# Side-chain changes in a nanobody modelled against an EVE domain-containing protein

The target is an EVE domain-containing protein from Chloroflexota.

Target sequence: MPTPGIKLVRAGWNDDAIIGFSDRGAARWHDSLPPGTRMLVYETTSKPKGSTAKGAKAIVGEVEVTGTFEEGEQLRAPGEDHDRLLPVKTVIRRNDANPVPLERVREIIDDPKWPRMGETWKPLTETQYRELVQLLRGE

Starting nanobody, numbered sequentially like the target: QVQLQESGGGLVQPGGSLRLSCAASGTPVSKLVLGWYRQAPGKERELVASILPKGTKNYAESVEGRFTISRDNVKNTLYLQMNSLKPEDTAMYYCRDIVRNSWGQGTQVTVSS

Co-folded model of the target and the binder:
């Protein structure tokens, strides 16, 4: 089974069929993100240019990888570094989720300094994943 | 700048079929991340099917096996073939360029006896 993890996304994530990575992120994690990989979606406070969305500072959903990285159009708009697109399907929609706030995430992953600059993927142990999913589902 | 125009909606009996079209202009459909979404009265818009430039397709569980997303690069058009239609498929259907967050105006599908 593929190793699950947390993916950081910018504010406004909602059922987009893709998850974006930088070139460096895709190169680093390519072999670790096969189809079937579960990603808990953590929404930061960063916003796409022109967006009014508020970032949740929380895990807000879950997706599953459904293919391999695709070359998108050059998406190096101001503040963006996402030109590698990973196809996903939604497992837990935002509106069906109980957000898991940053402080609770830090406790479960035992890392009070998470997240770190420049790294948007955090692999989880099976125990960490199960605990976070239970909270996300309200269980 | 991509412009999207849906068509092909209508009234159909349960068990029937429809094909929706989404004509795109401005960018080849082969280069776009495209999706069909639907919104039933009183519900939020939901992703029904998606297709990526390499051809990867995804479907909502509720439509898998009944709906097929495809595209025609010559006509620059996205399609949704909807078979075995049910009353719960009744909704306004939209196509979307997902990366650019551009939406069409929508086409109504009504499944009713």
């Amino acid at each position: 089974m593929p190793t699950p993890g947390i993916k950081l996304v910018r504010a406004g994530w909602n059922d987009d069929a893709i998850i974006g990575f930088s070139d460096r992120g895709a190169a680093r994690w390519h072999d670790s993100l096969p189809p079937g990989t579960r990603m808990l979606v953590y929404e930061t406070t960063s916003k796409p240019k022109g967006s009014t969305a508020k970032g949740a500072k929380a895990i807000v959903g879950e997706v599953e990888v459904t293919g391999t990285f695709e070359e998108g159009e050059q998406l190096r708009a101001p503040g963006e570094d996402h030109d590698r697109l990973l196809p996903v399907k939604t497992v837990i929609r935002r509106n069906d989720a109980n957000p898991v706030p940053l402080e609770r995430v830090r406790e479960i992953i035992d890392d009070p300094k998470w997240p770190r600059m420049g790294e948007t993927w955090k692999p989880l142990t099976e125990t960490q994943y199960r605990e976070l999913v239970q909270l996300l589902r309200g269980e | 700048q991509v412009q999207l125009q849906e068509s092909g909606g209508g009234l159909v009996q349960p068990g029937g079929s429809l094909r929706l079209s989404c004509a795109a202009s401005g960018t080849p459909v082969s280069k776009l991340v495209l999706g069909w979404y639907r919104q039933a009265p009183g519900k939020e818009r939901e992703l029904v099917a998606s297709i990526l430039p390499k051809g990867t397709k995804n479907y909502a569980e509720s439509v898998e096996g009944r709906f097929t997303i495809s595209r025609d690069n010559v006509k620059n058009t996205l399609y949704l073939q909807m078979n075995s239609l049910k009353p719960e498929d009744t909704a306004m259907y939209y196509c979307r360029d997902i990366v650019r967050n551009s939406w069409g105006q929508g086409t109504q599908v009504t499944v009713s006896s």

All structures and effects on binding described here are computed, not measured.

## Serine in place of Gly55 and tyrosine in place of Asn58

In the nanobody's CDR2, Gly55 has no stable target contact, while Asn58 hydrogen-bonds to and lies against target Thr66. With both replaced, predicted affinity falls sharply from the starting level. No reliable binding arrangement emerges. Tyrosine's bulk or the loss of glycine's flexibility could be responsible.

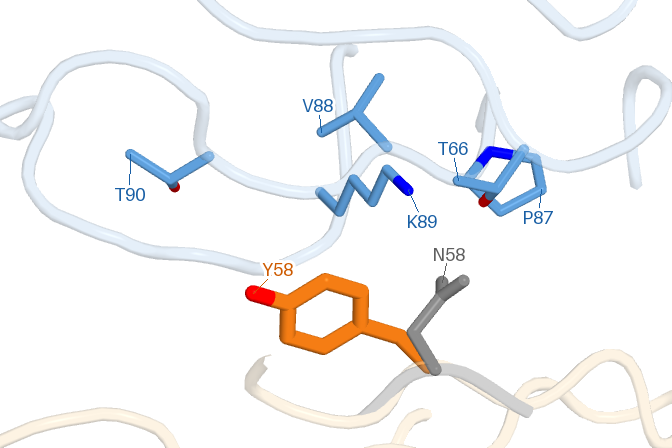
Tyrosine in place of Asn58, overlaid on the earlier pose near target Thr66 and Val88, with the old side chain gray, the new one orange and target residues blue. Only one of the repeated predictions is pictured each time, with dashes for its possible hydrogen bonds; only those that persist from model to model count as bonds in the text.

## Aspartate in place of Val99

Val99, in CDR3, grazes target Ile18, Leu75 and Leu85. Aspartate lowers predicted affinity steeply, and the nanobody cannot be placed with confidence. A charge probably pays a high price for shedding water beside these hydrophobic residues.

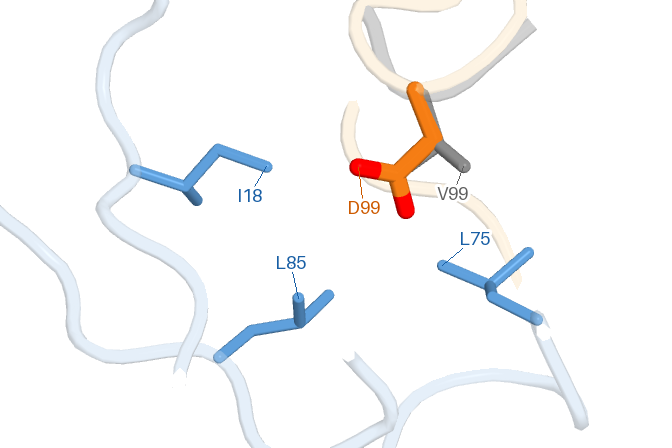
Aspartate in place of Val99, overlaid on the earlier pose near target Ile18, Leu75 and Leu85.

## Proline in place of Ile98

Ile98 of CDR3 rests on target Asp16 and Ile18. Predicted affinity falls a long way. Proline touches the same residues, but the nanobody shifts: Val33 gains target Leu75, while Leu47 leaves target Ala17 and Leu52 leaves target Glu70. Proline's constrained backbone may distort the loop.

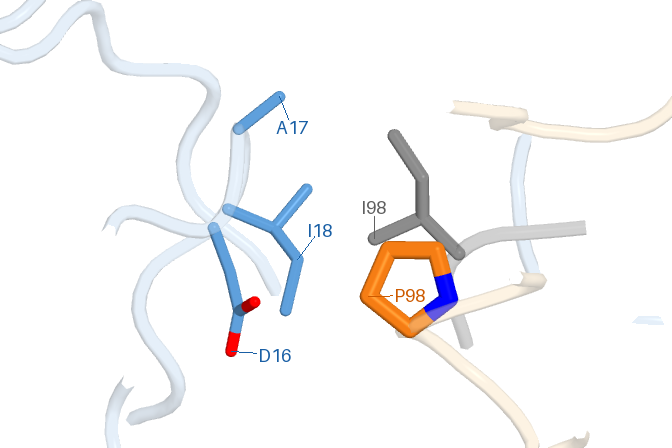
Proline in place of Ile98, with target Asp16, Ala17 and Ile18.

## Aspartate in place of Lys54

Lys54, in CDR2, hydrogen-bonds to the backbone of target Phe69 and lies against target Glu70, which also bonds to the lysine's backbone. The result is a large fall in predicted affinity, with no dependable pose. Aspartate is likely too short to reach Phe69 and may repel Glu70.

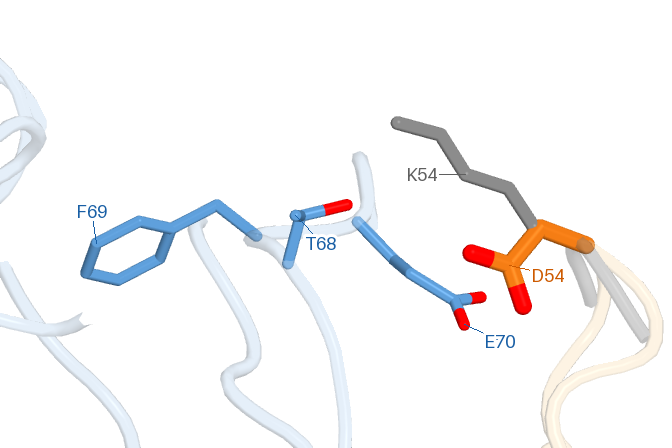
Aspartate in place of Lys54, overlaid on the earlier pose near target Phe69 and Glu70.

## Glutamine in place of Lys31 and leucine in place of Thr56

Lys31 of CDR1 brushes target Glu73; Thr56 of CDR2 hydrogen-bonds to target Glu70 and sits against Pro87. Predicted affinity falls. In a shifted pose, Gln31 has no lasting contact, Leu56 only skims target Thr66, and the nanobody's Leu52 and Lys54 lose interactions with Glu70. Removing threonine's hydroxyl may contribute, though the changes cannot be separated.

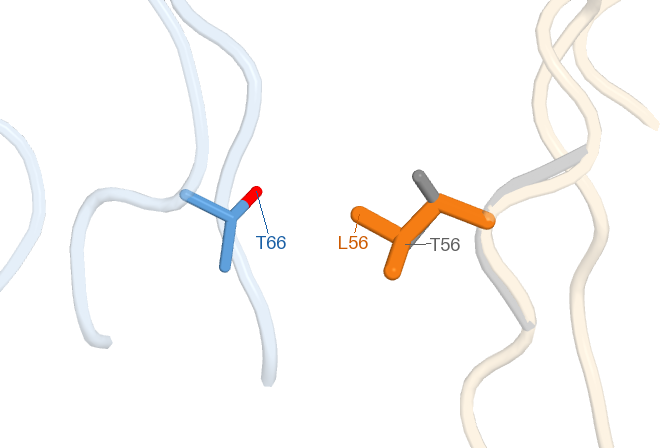
Leucine in place of Thr56 near target Thr66, with the old binder overlaid on the new pose.

## Arginine in place of Asn58 and alanine in place of Arg100

Asn58 bonds to target Thr66, and CDR3's Arg100 forms a salt bridge with target Glu73. This design shows a steep fall in predicted affinity. Arg58 keeps a hydrogen bond to Thr66, but Ala100 scarcely reaches target Pro48, and the nanobody moves, giving up framework interactions with target Ala17 and Asn95. Extra length at 58 or the lost charge at 100 could explain it.

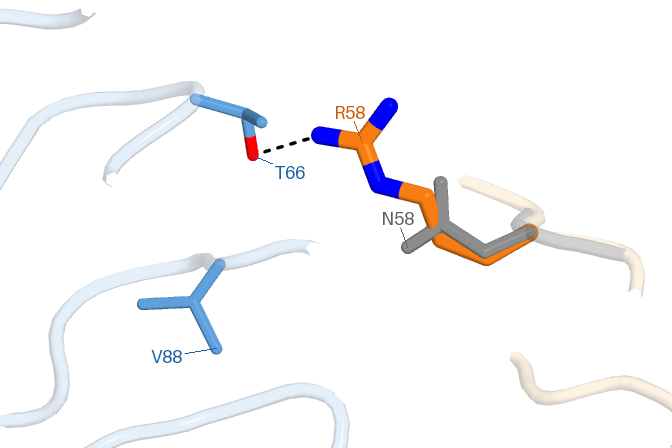
Arginine in place of Asn58 near target Thr66 and Val88, with the old binder overlaid on the new pose.

## Glutamine in place of Arg96 and lysine in place of Arg100

These CDR3 arginines form salt bridges, Arg96 with target Asp16 and Arg100 with target Glu73. Predicted affinity rises, and this design becomes the current lead, carrying both changes forward. Gln96 has no persistent contact, while Lys100 hydrogen-bonds to the backbone of target Arg76. The nanobody's Thr27 gains target Gln74 and its Thr56 gains target Thr66, although Ile98 leaves Asp16. Giving up the salt bridges may let the loops settle more favorably.

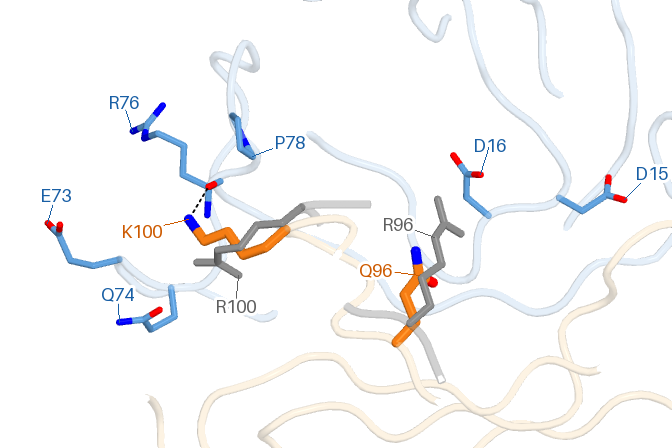
Glutamine in place of Arg96 and lysine in place of Arg100, with target Asp16, Glu73 and Arg76.

## Aspartate in place of Val99, alongside Gln96 and Lys100

In the current lead, Val99 nestles against target Leu75, Arg76 and Ala77. Predicted affinity again falls sharply, and no convincing complex forms. Even with Arg76 nearby, the site appears too hydrophobic for a carboxylate.

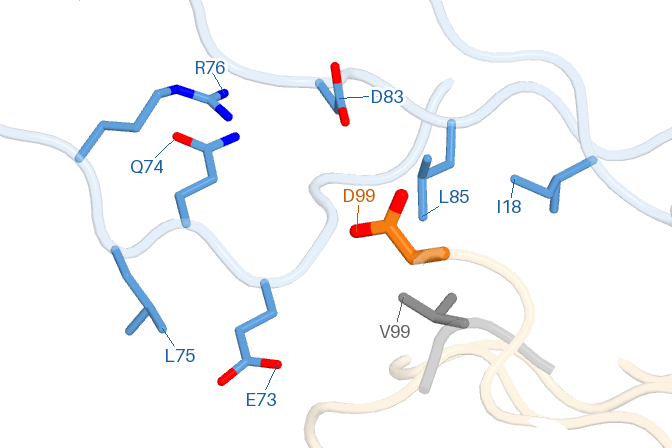
Aspartate in place of Val99, with target Ile18, Leu75, Arg76 and Leu85.

## Tyrosine in place of Lys100

Lys100 donates a hydrogen bond to the backbone of target Arg76. Tyrosine brings a large fall in predicted affinity. The ring lies on target Leu75, but that bond disappears, as does the contact between the nanobody's Ile98 and target Ile18, despite gains elsewhere. A flexible, positive side chain seems better suited here.

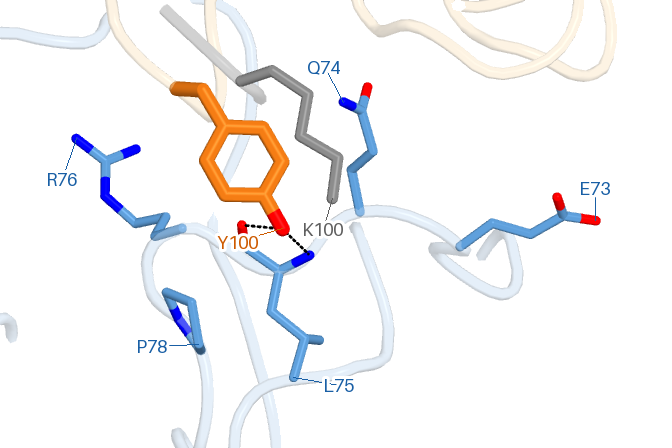
Tyrosine in place of Lys100, with target Leu75 and Arg76.

## Isoleucine in place of Val99

Val99 sits against target Leu75, Arg76 and Ala77. With the slightly larger isoleucine, predicted affinity falls. It keeps those contacts and adds target Leu85, but the nanobody's Ile98 loses target Ile18 and its Thr27 loses target Gln74. The added bulk may displace its neighbors.

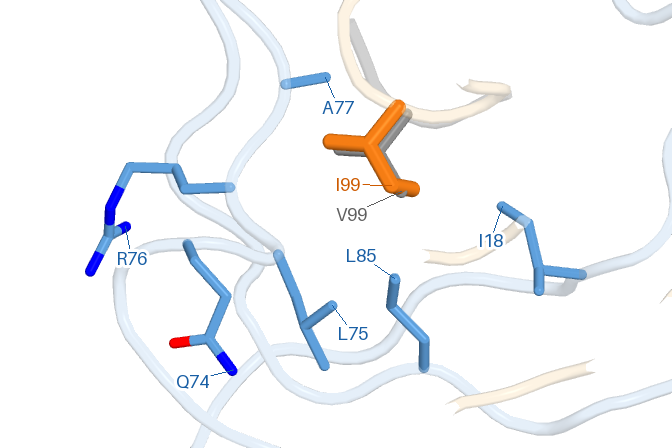
Isoleucine in place of Val99, with target Leu75, Arg76, Ala77 and Leu85.

## Phenylalanine in place of Pro53

Pro53 of CDR2 rests against target Glu70 and Leu75. Predicted affinity falls far below that of the current lead, and the pose becomes uncertain. The aromatic ring may not fit, or the loop may need proline's rigidity.

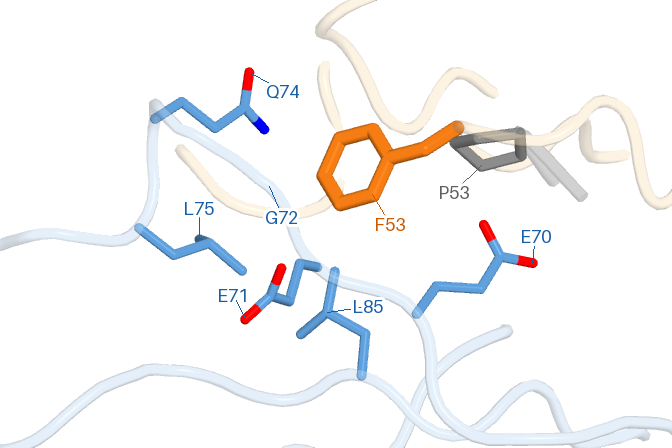
Phenylalanine in place of Pro53, with target Glu70 and Leu75.

## Arginine in place of Lys100

This change restores the original residue where Lys100 bonds to target Arg76. Predicted affinity is essentially unchanged, and the current lead keeps lysine. Arginine only brushes Arg76, and the nanobody's Thr27 loses target Gln74, so neither interaction appears essential. Because this design differs from the start only by Gln96, that change probably accounts for most of the earlier rise.

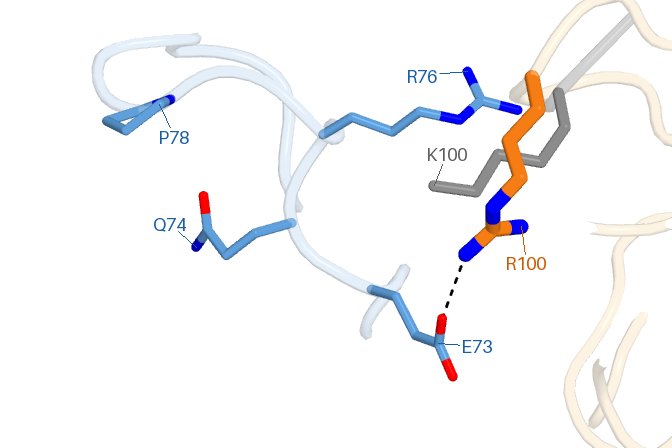
Arginine in place of Lys100, with target Glu73, Gln74 and Arg76.

## Aspartate in place of Ser50 and leucine in place of Ile98

Ser50 of CDR2 lightly touches target Ala17, and Ile98 lies on target Ile18. Together the changes produce a steep fall in predicted affinity and leave no trustworthy pose. A charge beside this nonpolar patch is a plausible cause, but leucine's different branching may also matter.

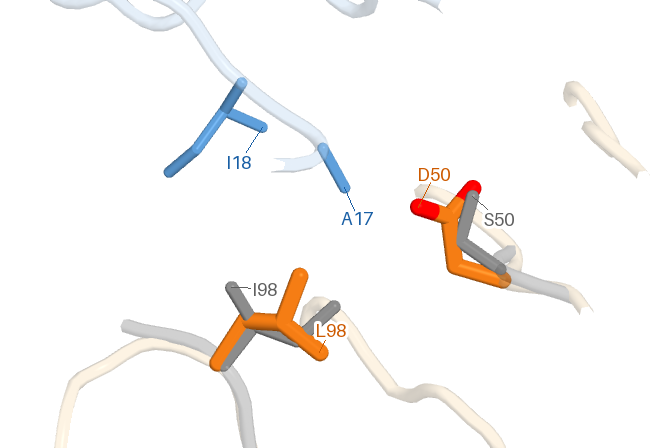
Aspartate in place of Ser50 and leucine in place of Ile98, overlaid on the earlier pose near target Ala17 and Ile18.

## Phenylalanine in place of Leu52

Leu52, in CDR2, contacts target Glu70 and Pro87. Predicted affinity rises, and Phe52 is carried forward in the current lead. The ring keeps those contacts and extends to target Ala17 and Ile18, probably covering the hydrophobic surface more completely. Elsewhere, the nanobody's Leu32 meets target Gln74, and framework Glu44 forms a salt bridge with target Arg93.

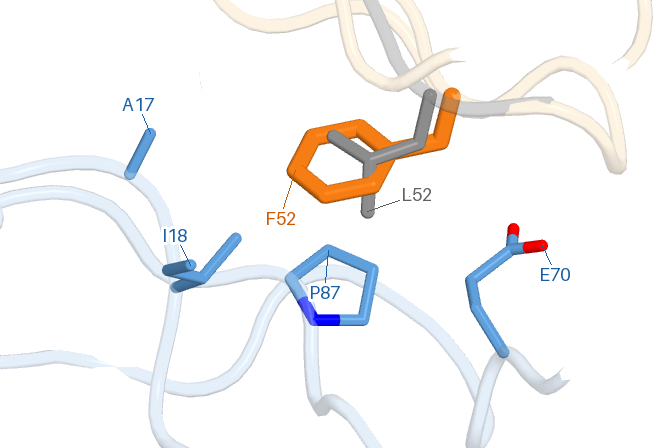
Phenylalanine in place of Leu52, with target Ala17, Ile18, Glu70 and Pro87.

## Isoleucine in place of Thr56 and phenylalanine in place of Ile98

Thr56 now lies against target Thr66 and Pro87, and Ile98 against target Ala17. Predicted affinity falls sharply. Ile56 keeps Thr66 but exchanges Pro87 for target Gly67, while Phe98 still touches Ala17. The Leu32 and Glu44 interactions gained with Phe52 vanish. Either larger side chain might disturb the fit.

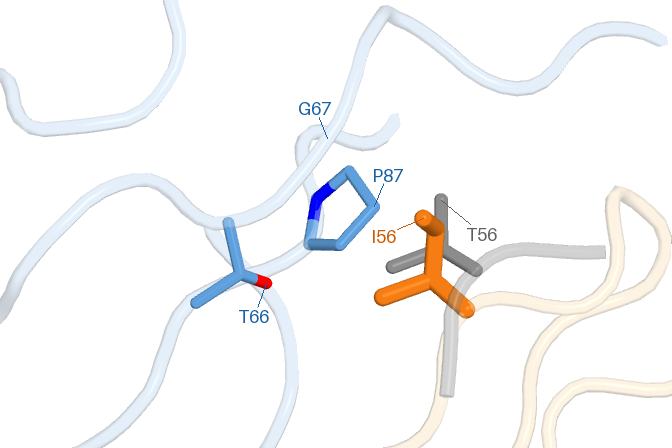
Isoleucine in place of Thr56, with target Thr66, Gly67 and Pro87.

## Leucine in place of Thr27

Thr27 of CDR1 leans on target Gln74. Predicted affinity holds about level, and threonine is retained. Leucine makes the same contact, suggesting that this spot accepts either a polar or a nonpolar side chain.

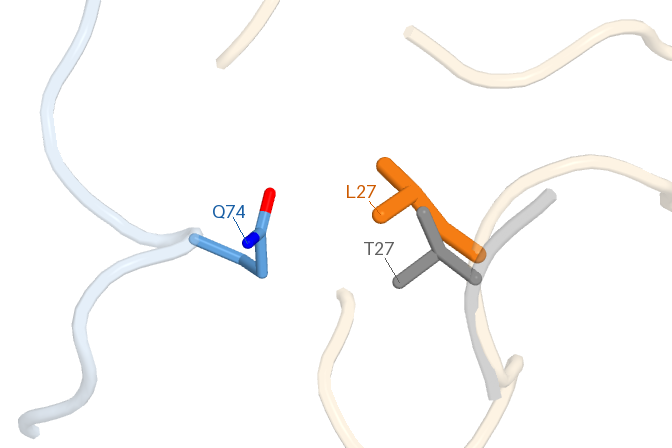
Leucine in place of Thr27, with target Gln74.

## The resulting design

The best design has phenylalanine in place of Leu52, glutamine in place of Arg96 and lysine in place of Arg100. Its predicted affinity is far above the start's, and its interface is modelled with confidence.

Final sequence: QVQLQESGGGLVQPGGSLRLSCAASGTPVSKLVLGWYRQAPGKERELVASIFPKGTKNYAESVEGRFTISRDNVKNTLYLQMNSLKPEDTAMYYCQDIVKNSWGQGTQVTVSS

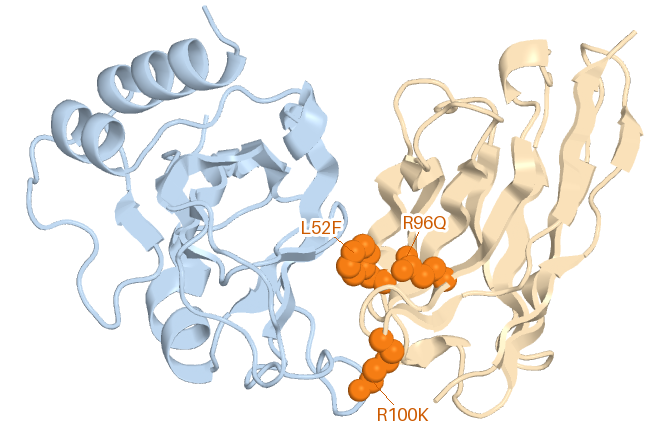
The final complex, with the target pale blue, the nanobody pale orange and side chains that differ from the start as orange spheres.

## What the predictions favor

The predictions favor closely fitted hydrophobic side chains on the nanobody: an aromatic ring at 52 spanning target Ala17, Ile18, Glu70 and Pro87, proline at 53, isoleucine at 98, and compact valine at 99 against the target's Leu75–Ala77 loop.

Among polar positions, they favor Lys54 beside target Phe69 and Glu70, neutral glutamine at 96, and lysine or arginine at 100. Thr56 and Asn58, beside target Thr66, seem worth keeping, although they were replaced only alongside other changes. The framework also contributes, with Tyr37 bonding to target Asp16, Leu47 covering Asp16 and Ala17, and Glu44 engaging Arg93 and Asn95.

The predictions disfavor aspartate at 54, 99 and possibly 50, proline at 98, aromatic rings at 53 or 100, and extra bulk at 99. An added contact or a salt bridge does not by itself mean higher predicted affinity; the side chain must also suit the fit of its neighbors.